The target was a bacterial glycosyl transferase family 1 domain-containing protein: MLLVPARLEPQKGHCVLLEALPHVLREFPRARVVFAGEGTLRKLLEEQTQRLGLGQCVRFIGQQSNLEDWLALCDFTVLPSFYEGLPLAAIESLAAGRPMVATAVDGSAEVVLDGKTGITVPPGDSVRLAVAICQMLSDPESRSLMGQEGRRWVLRHFDEREQIRRTQELYLSASLLACNAMNSPHQSVQARIEKLRVTSTQIGERE

The starting binder was this nanobody: EVQLVESGGGLVQAGGSLRLSCVASGITISGAPMAWYRQPPGNERDWVATIYRDRTYYADSVKGRFTVSRDNAKNTLYLQMNSLEPEDTATYYCWDVARSIWGQGTLVTVSS

Predicted structure:
């Protein structure tokens, strides 16, 4: 079972995964995919699922308050987004020991390390997405090792308390750099601090 | 109804350039995820480029030679293809990713 823990919005790229699934089912006809989320695309994704003949492969379970139970049941997760901040779903998946097939975008590329904690693909590329999914399905041992490595890596690098401390240090450093750059004609201290504050608050949000 | 219509294909010599257009009707493509795919003769469709908002992504085989863009006022997606090679011979399709709507395709033939 593959789990997609994401809101059903254009950003998250569910349509690319649906386009990939006919290729996956040729190699793995028993593959099953669960979409855990709600969003504006729910009806369109259901229509695409039926149009592609995927009605027995894909299940929509809505938004889940108990995502950790679904993570414990899945073999791996998929996050085919076109952009991400710091994706909490990816962090939660890896913290649960589940490797991820993700797009190589923004914060996903910082969390899902290609070949180590999962597999990364270009956003919008359904062919590479299908190949990556088939690679995960074909090798349970490699999948398990990626999950273990992902859990160790995420728990070391994305500890909430450590992230708050690093963010505070960045704010202090940016303030010092801005003071030095006041002899430069171009940047306001407040604008730089606001960019760093926005970055730090994304850790507490699920994407 | 909702349609995507590609145009601008044709026969071109290796090293030449073409610009493909994809005109959308019945929907607005501004800010939506859009993609170009191509199907070489006797092969399956393959990804070429993606555009979403101000972000663009390219297959390695076309990076540096092809540029995806859109004109929101004309509700049109473009693919500028430079330094064309015989391997670029294919039917090119545009795809509205969010709604999963495909165009009919436009044929590009690159002769050596």
């Amino acid at each position: 079972m593959l789990l997609v823990p994401a809101r059903l919005e254009p950003q998250k790229g569910h349509c690319v995964l649906l386009e990939a699934l006919p290729h996956v089912l040729r190699e793995f006809p028993r593959a099953r995919v669960v979409f855990a989320g709600e969003g504006t695309l729910r009806k369109l994704l259901e229509e695409q699922t039926q149009r592609l003949g995927l009605g027995q492969c894909v299940r929509f379970i809505g938004q889940q308050s108990n995502l950790e139970d679904w993570l414990a049941l899945c073999d791996f997760t998929v996050l085919p987004s076109f952009y991400e901040g710091l994706p909490l779903a990816a962090i939660e998946s890896l913290a649960a020991g589940r490797p991820m097939v993700a797009t190589a975008v923004d914060g996903s590329a910082e969390v899902v390390l290609d070949g180590k904690t999962g597999i990364t693909v270009p956003p919008g590329d359904s062919v590479r997405l299908a190949v990556a999914i088939c690679q995960m399905l074909s090798d349970p041992e490699s999948r398990s090792l990626m999950g273990q490595e992902g859990r160790r890596w995420v728990l070391r690098h994305f500890d909430e308390r450590e992230q708050i401390r690093r963010t505070q240090e960045l704010y202090l450093s940016a303030s010092l750099l801005a003071c030095n750059a006041m002899n430069s004609p171009h940047q306001s201290v407040q604008a730089r601090i606001e960019k760093l504050r926005v970055t730090s608050t994304q850790i507490g949000e699920r994407e | 109804e909702v349609q995507l219509v590609e145009s601008g294909g044709g026969l071109v010599q290796a090293g030449g350039s073409l610009r493909l257009s994809c005109v959308a009707s019945g929907i607005t493509i501004s800010g939506a995820p859009m993609a170009w795919y191509r199907q070489p003769p006797g092969n399956e469709r393959d990804w070429v480029a993606t555009i979403y908002r101000d972000r663009t992504y390219y297959a390695d085989s076309v990076k540096g030679r092809f540029t995806v863009s859109r004109d929101n006022a004309k509700n049109t997606l473009y693919l500028q293809m430079n330094s064309l090679e015989p391997e670029d011979t294919a039917t090119y399709y545009c795809w509205d990713v969010a709604r999963s709507i495909w165009g009919q395709g436009t044929l590009v033939t690159v002769s050596s």

Residues are numbered sequentially along each chain, not by an antibody scheme. Every structure and outcome here is a prediction, with no binding experiment behind it.

The target site combined helices, bearing P10, C15, V16, E19, L41 and Q48, with loops bearing F82, Y83, V105, D106 and P122 to D125. The nanobody's CDR3 lay mostly against the helices and its CDR2 mostly against the loops, with CDR1 and the framework also taking part.

The first step, W95→I/R99→T, was predicted to bind far worse than the start. The broad ring of W95 had covered target C15, V16 and E19, while R99 only grazed the surface. The variant could not be placed reliably. Losing the ring was the likelier cause, though neither mutation was tested alone.

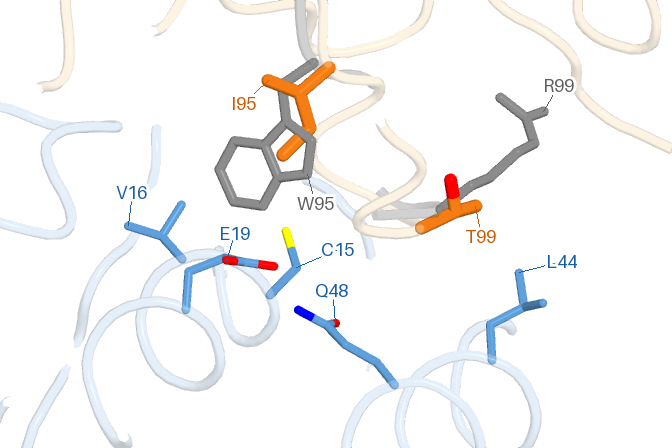
W95→I/R99→T near target C15, V16 and E19, with old side chains in gray, new ones in orange and target residues in blue. Throughout, dashed lines are the polar contacts of just the one model drawn; the discussion ignores those that don't recur across predictions.

Next, R55→V/S100→H came out far behind in the prediction. R55 had rested on target Y83 and formed a salt bridge with D106, and S100 had hydrogen-bonded to target Q48 and R51. With no dependable model of the new complex, the damage could not be assigned to either mutation.

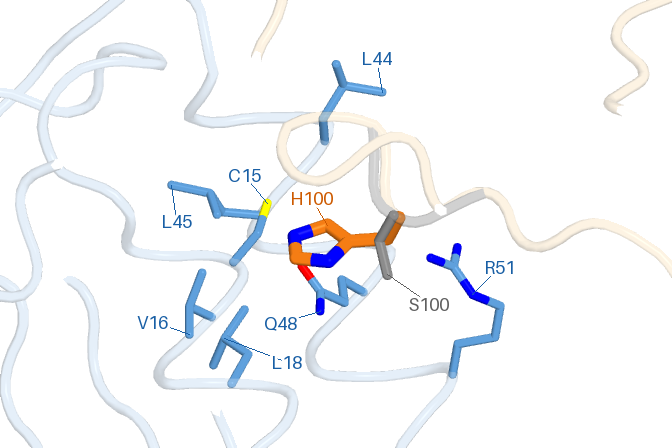
S100→H near target C15, Q48 and R51, with the variant laid onto the earlier pose.

Y57→L, on its own, was strongly disfavored by the calculation. The tyrosine had lain against target V105 and P123 while hydrogen-bonding to the backbone of F82. Leucine is hydrophobic too, but it is shorter and has no hydroxyl, which may be why no convincing binding mode emerged.

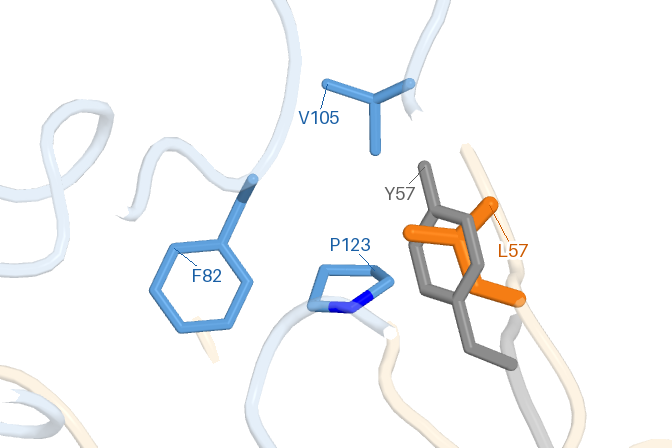
Y57→L beside target F82, V105 and P123.

P33→E/Y57→R was predicted to bind far worse. P33, in CDR1, had sat against target P10 and F82, so both mutations brought charge to largely nonpolar surfaces. That mismatch was a plausible cause, although the variant's placement was too uncertain to show it.

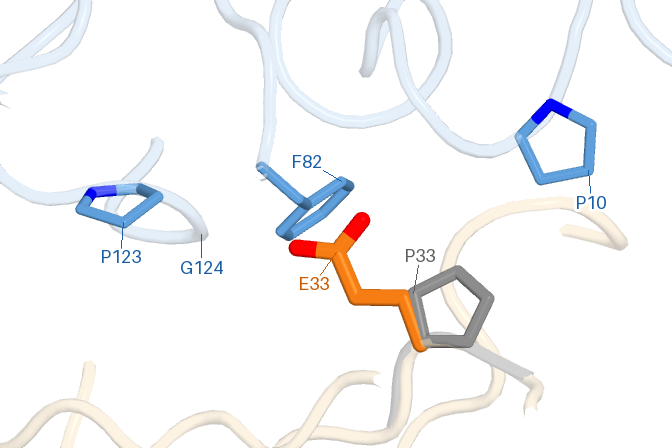
P33→E near target P10 and F82, with the variant laid onto the earlier pose.

With R55→G/A98→V, the design came out behind in the prediction. V98 kept alanine's contact with target P10 and added L41, but glycine gave up the hold on target Y83 and D106, and binder P33 lost touch with P10. Removing the arginine may have outweighed any gain from the valine.

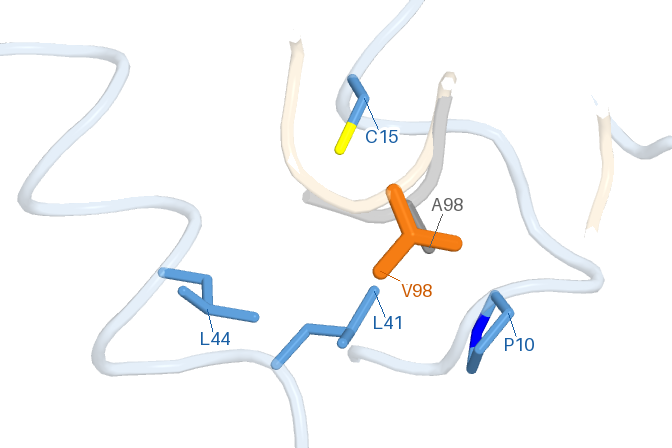
A98→V beside target P10 and L41.

The calculation strongly disfavored the next step, P33→I/V97→T. Both original residues had leaned on target F82, and the variant found no well-defined position. A bulkier residue at 33 or a hydroxyl at 97 could each have disturbed the nonpolar packing around that ring.

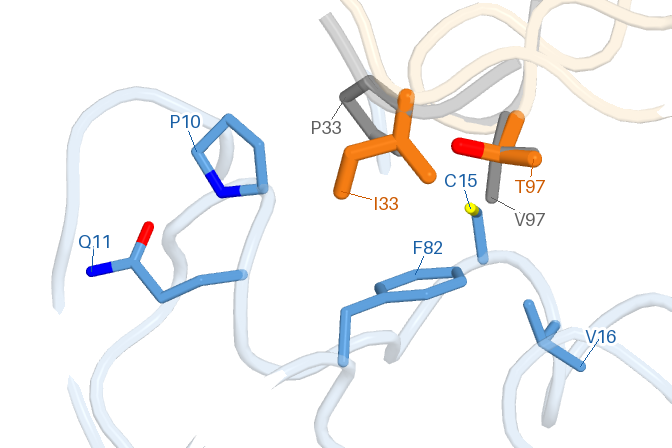
P33→I/V97→T around target P10 and F82.

R99→L was predicted to bind worse, so the starting design remained the current lead. Arginine had only brushed target L44 and R51, whereas leucine settled against L44. Elsewhere, binder P33 lost its contact with target P10. An added hydrophobic contact was evidently no guarantee of a better prediction.

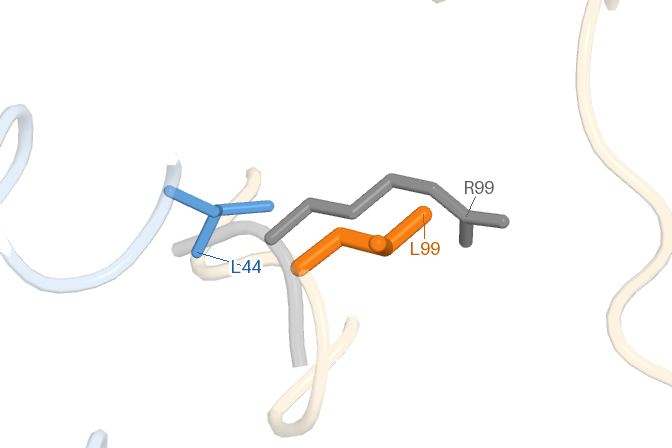
R99→L beside target L44.

R53→Y/S100→L came out ahead in the prediction and became the current lead. L100 traded serine's hydrogen bonds for packing against target C15 and Q48, and the backbone of binder R99 gained a hydrogen bond to Q48. Y53 did not keep arginine's grip on target Y83, and the binder also lost E44's salt bridge to target R26 and packing by A98 and W102. Leucine's fit against the helices may have paid for these losses, but the step did not isolate it.

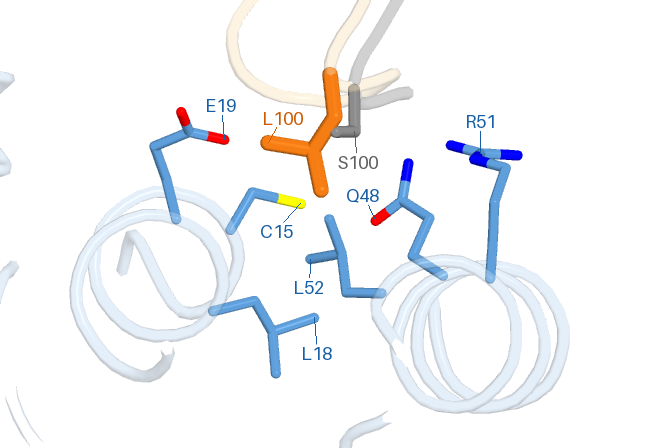
S100→L among target C15, Q48, R51 and L52.

On that background, P33→H/Y57→H was predicted to bind far worse, and no trustworthy complex resulted. Histidine probably lacked the reach for Y57's hydrogen bond to the backbone of target F82, and at 33 it may have crowded the spot where proline had met that residue.

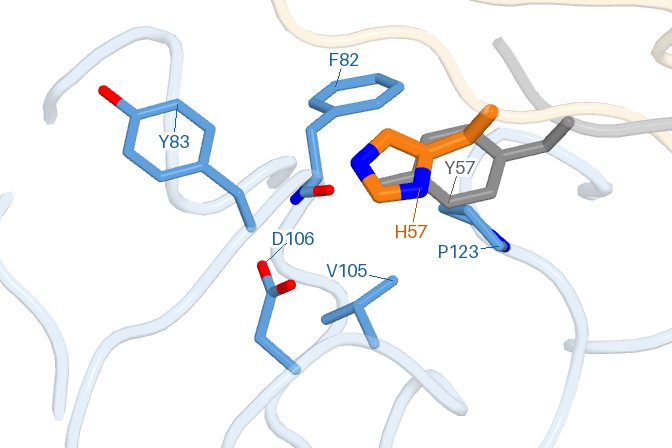
Y57→H near target F82, V105 and P123.

R55→I/L100→V came out far behind the current lead in the prediction. It removed the charge that paired with target D106 and shortened the side chain lying on target C15 and Q48. Either could have mattered, since the model was too uncertain to separate them.

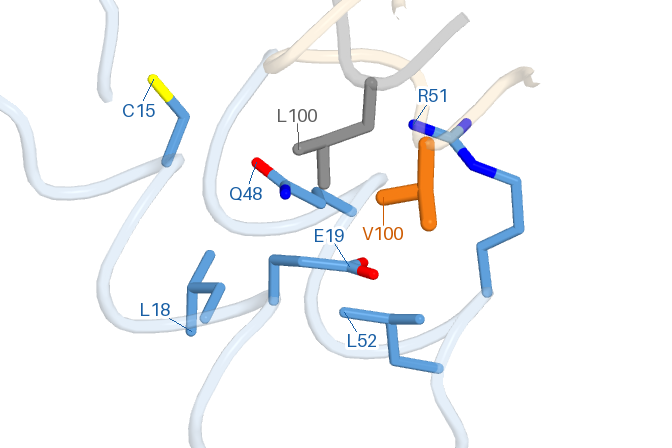
L100→V near target C15 and Q48.

Y52→F/R99→N was favored by the calculation, and both mutations were carried forward. Phenylalanine kept the ring's contacts with target P10, Q11, F82 and Y83, while giving up a hydrogen bond to the Q11 backbone. N99 merely skimmed the target, without the earlier backbone bond to Q48. The contacts did not explain this gain.

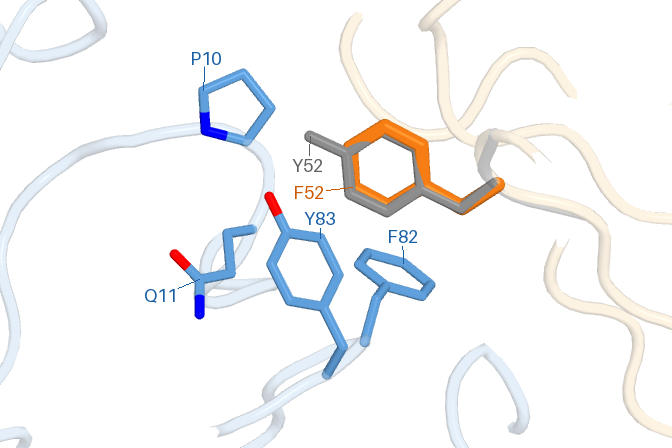
Y52→F among target P10, Q11, F82 and Y83.

Y57→S/V97→A was predicted to bind far worse. Both side chains had engaged target F82, with Y57 also covering V105 and P123. Shrinking them probably left that surface poorly covered, though the variant had no reliable geometry to inspect.

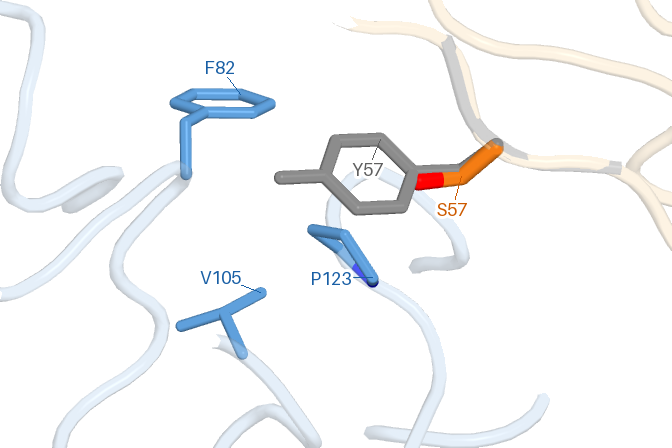
Y57→S near target F82, V105 and P123, with the variant laid onto the earlier pose.

R55→H/V97→I came out about level in the prediction and was not kept. Histidine stayed against target Y83 without the salt bridge to D106, and isoleucine met target F82 as valine had. Either the bridge was dispensable with a ring at 55, or the larger residue at 97 made up for it.

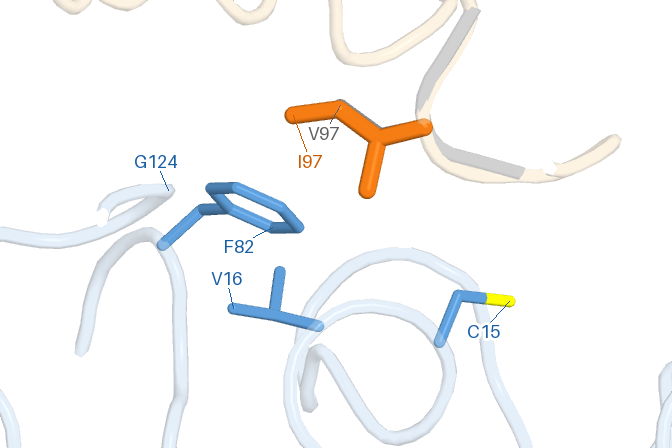
V97→I near target C15, V16 and F82.

R55→I, now alone, was disfavored by the calculation. Isoleucine still touched target Y83 but could not pair with D106, and a backbone hydrogen bond to target Q48 passed from binder A98 to N99. Together with the histidine result, this suggested that position 55 suited a polar side chain with a flat face better than an aliphatic one.

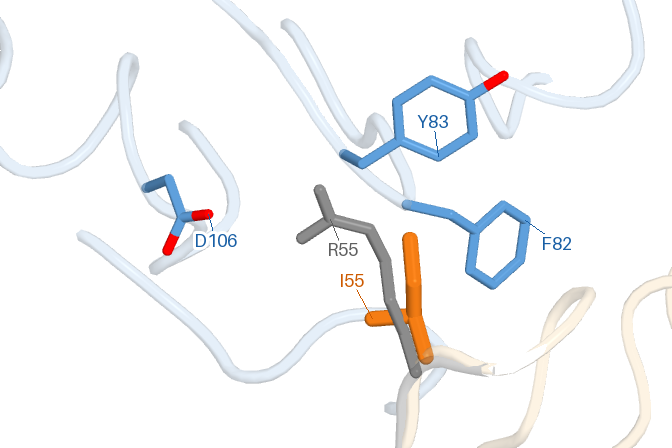
R55→I beside target Y83 and D106.

A98→V, also alone this time, was predicted to bind better and joined the current lead. Valine retained the backbone hydrogen bond to target Q48 and added contacts with P10 and L41, apparently filling a small hydrophobic space. This pointed to glycine as the liability in R55→G/A98→V, although the background had since changed.

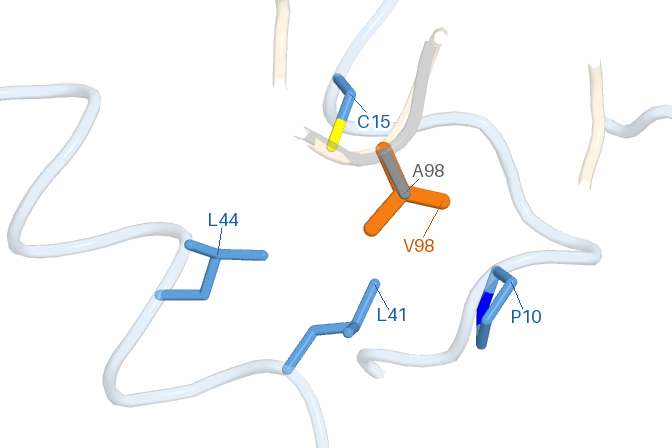
A98→V among target P10, C15, L41 and L44.

T50→L/V98→W came out far behind in the prediction, with no credible placement on the target. T50, in CDR2, had nestled against target F82 and P123 and hydrogen-bonded to the P123 backbone. Leucine has no hydroxyl to offer there, and tryptophan may have been too large for valine's space by target P10 and L41.

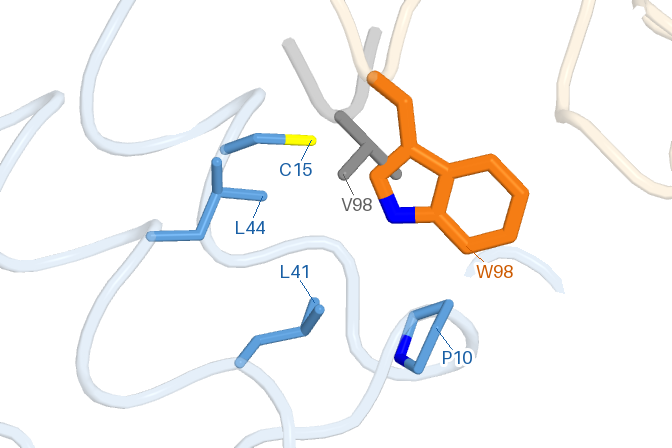
V98→W near target P10 and L41.

F52→P/R55→K was strongly disfavored by the calculation. Where phenylalanine had pressed on target P10, F82 and Y83, proline scarcely reached the two rings, and lysine made no lasting contact despite keeping the charge. The binder shifted, and its Y57 lost the bond to the target F82 backbone, suggesting that CDR2 had been unseated.

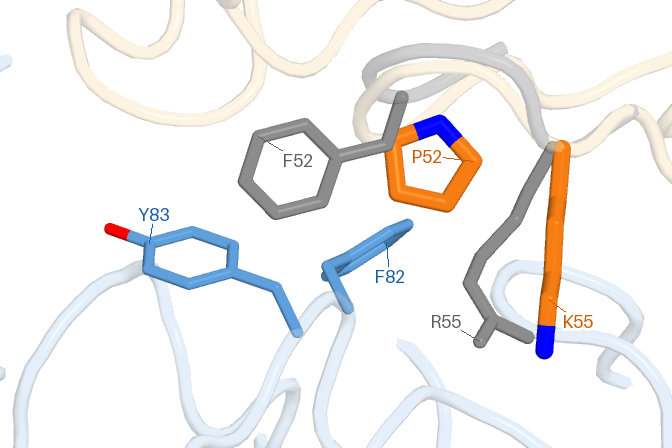
F52→P/R55→K near target F82 and Y83, with the old binder laid onto the new pose.

The best design overall carried Y52→F/R53→Y/A98→V/R99→N/S100→L. It was predicted to bind far better than the start, with a confidently modelled interface, and had this sequence: EVQLVESGGGLVQAGGSLRLSCVASGITISGAPMAWYRQPPGNERDWVATIFYDRTYYADSVKGRFTVSRDNAKNTLYLQMNSLEPEDTATYYCWDVVNLIWGQGTLVTVSS

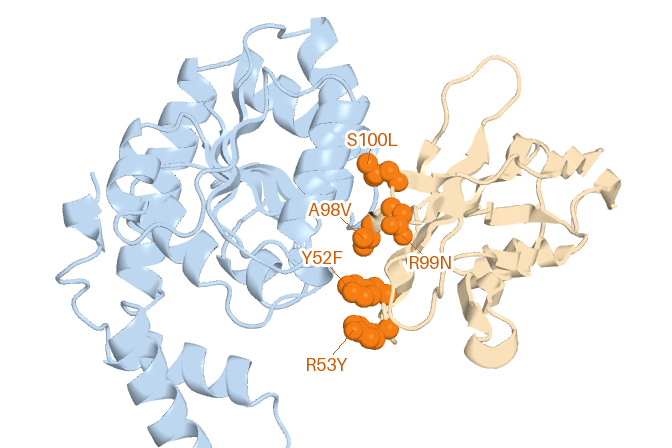
The whole final complex, with the target in pale blue, the binder in pale orange and side chains that differ from the start as orange spheres.

So what did this target want from a binder? Along its loops, the predictions favored close packing around F82 and Y83. Binder P33, T50, F52 and V97 surrounded F82, while F52, R55 and, in the final model, Y53 lay against Y83. Tyrosine was preferred at 57, where it combined packing with a hydrogen bond to the target backbone. Arginine at 55 supplied a partner for target D106, though histidine was tolerated alongside I97. Framework Y37 and W47, never varied, held the target stretch from P122 to S126.

Along the helices, the predictions favored designs with a large aromatic at binder position 95 and medium-sized hydrophobic residues nearby: valine at 98 against target P10 and L41, and leucine at 100 against target C15 and Q48. Of the gains, only the valine's was isolated.

The predictions argued directly against leucine at 57 or 99 and isoleucine at 55. From paired mutations, and so less certainly, they also argued against replacing P33, T50 or W95, and against proline at 52, a smaller or polar residue at 97, and tryptophan at 98.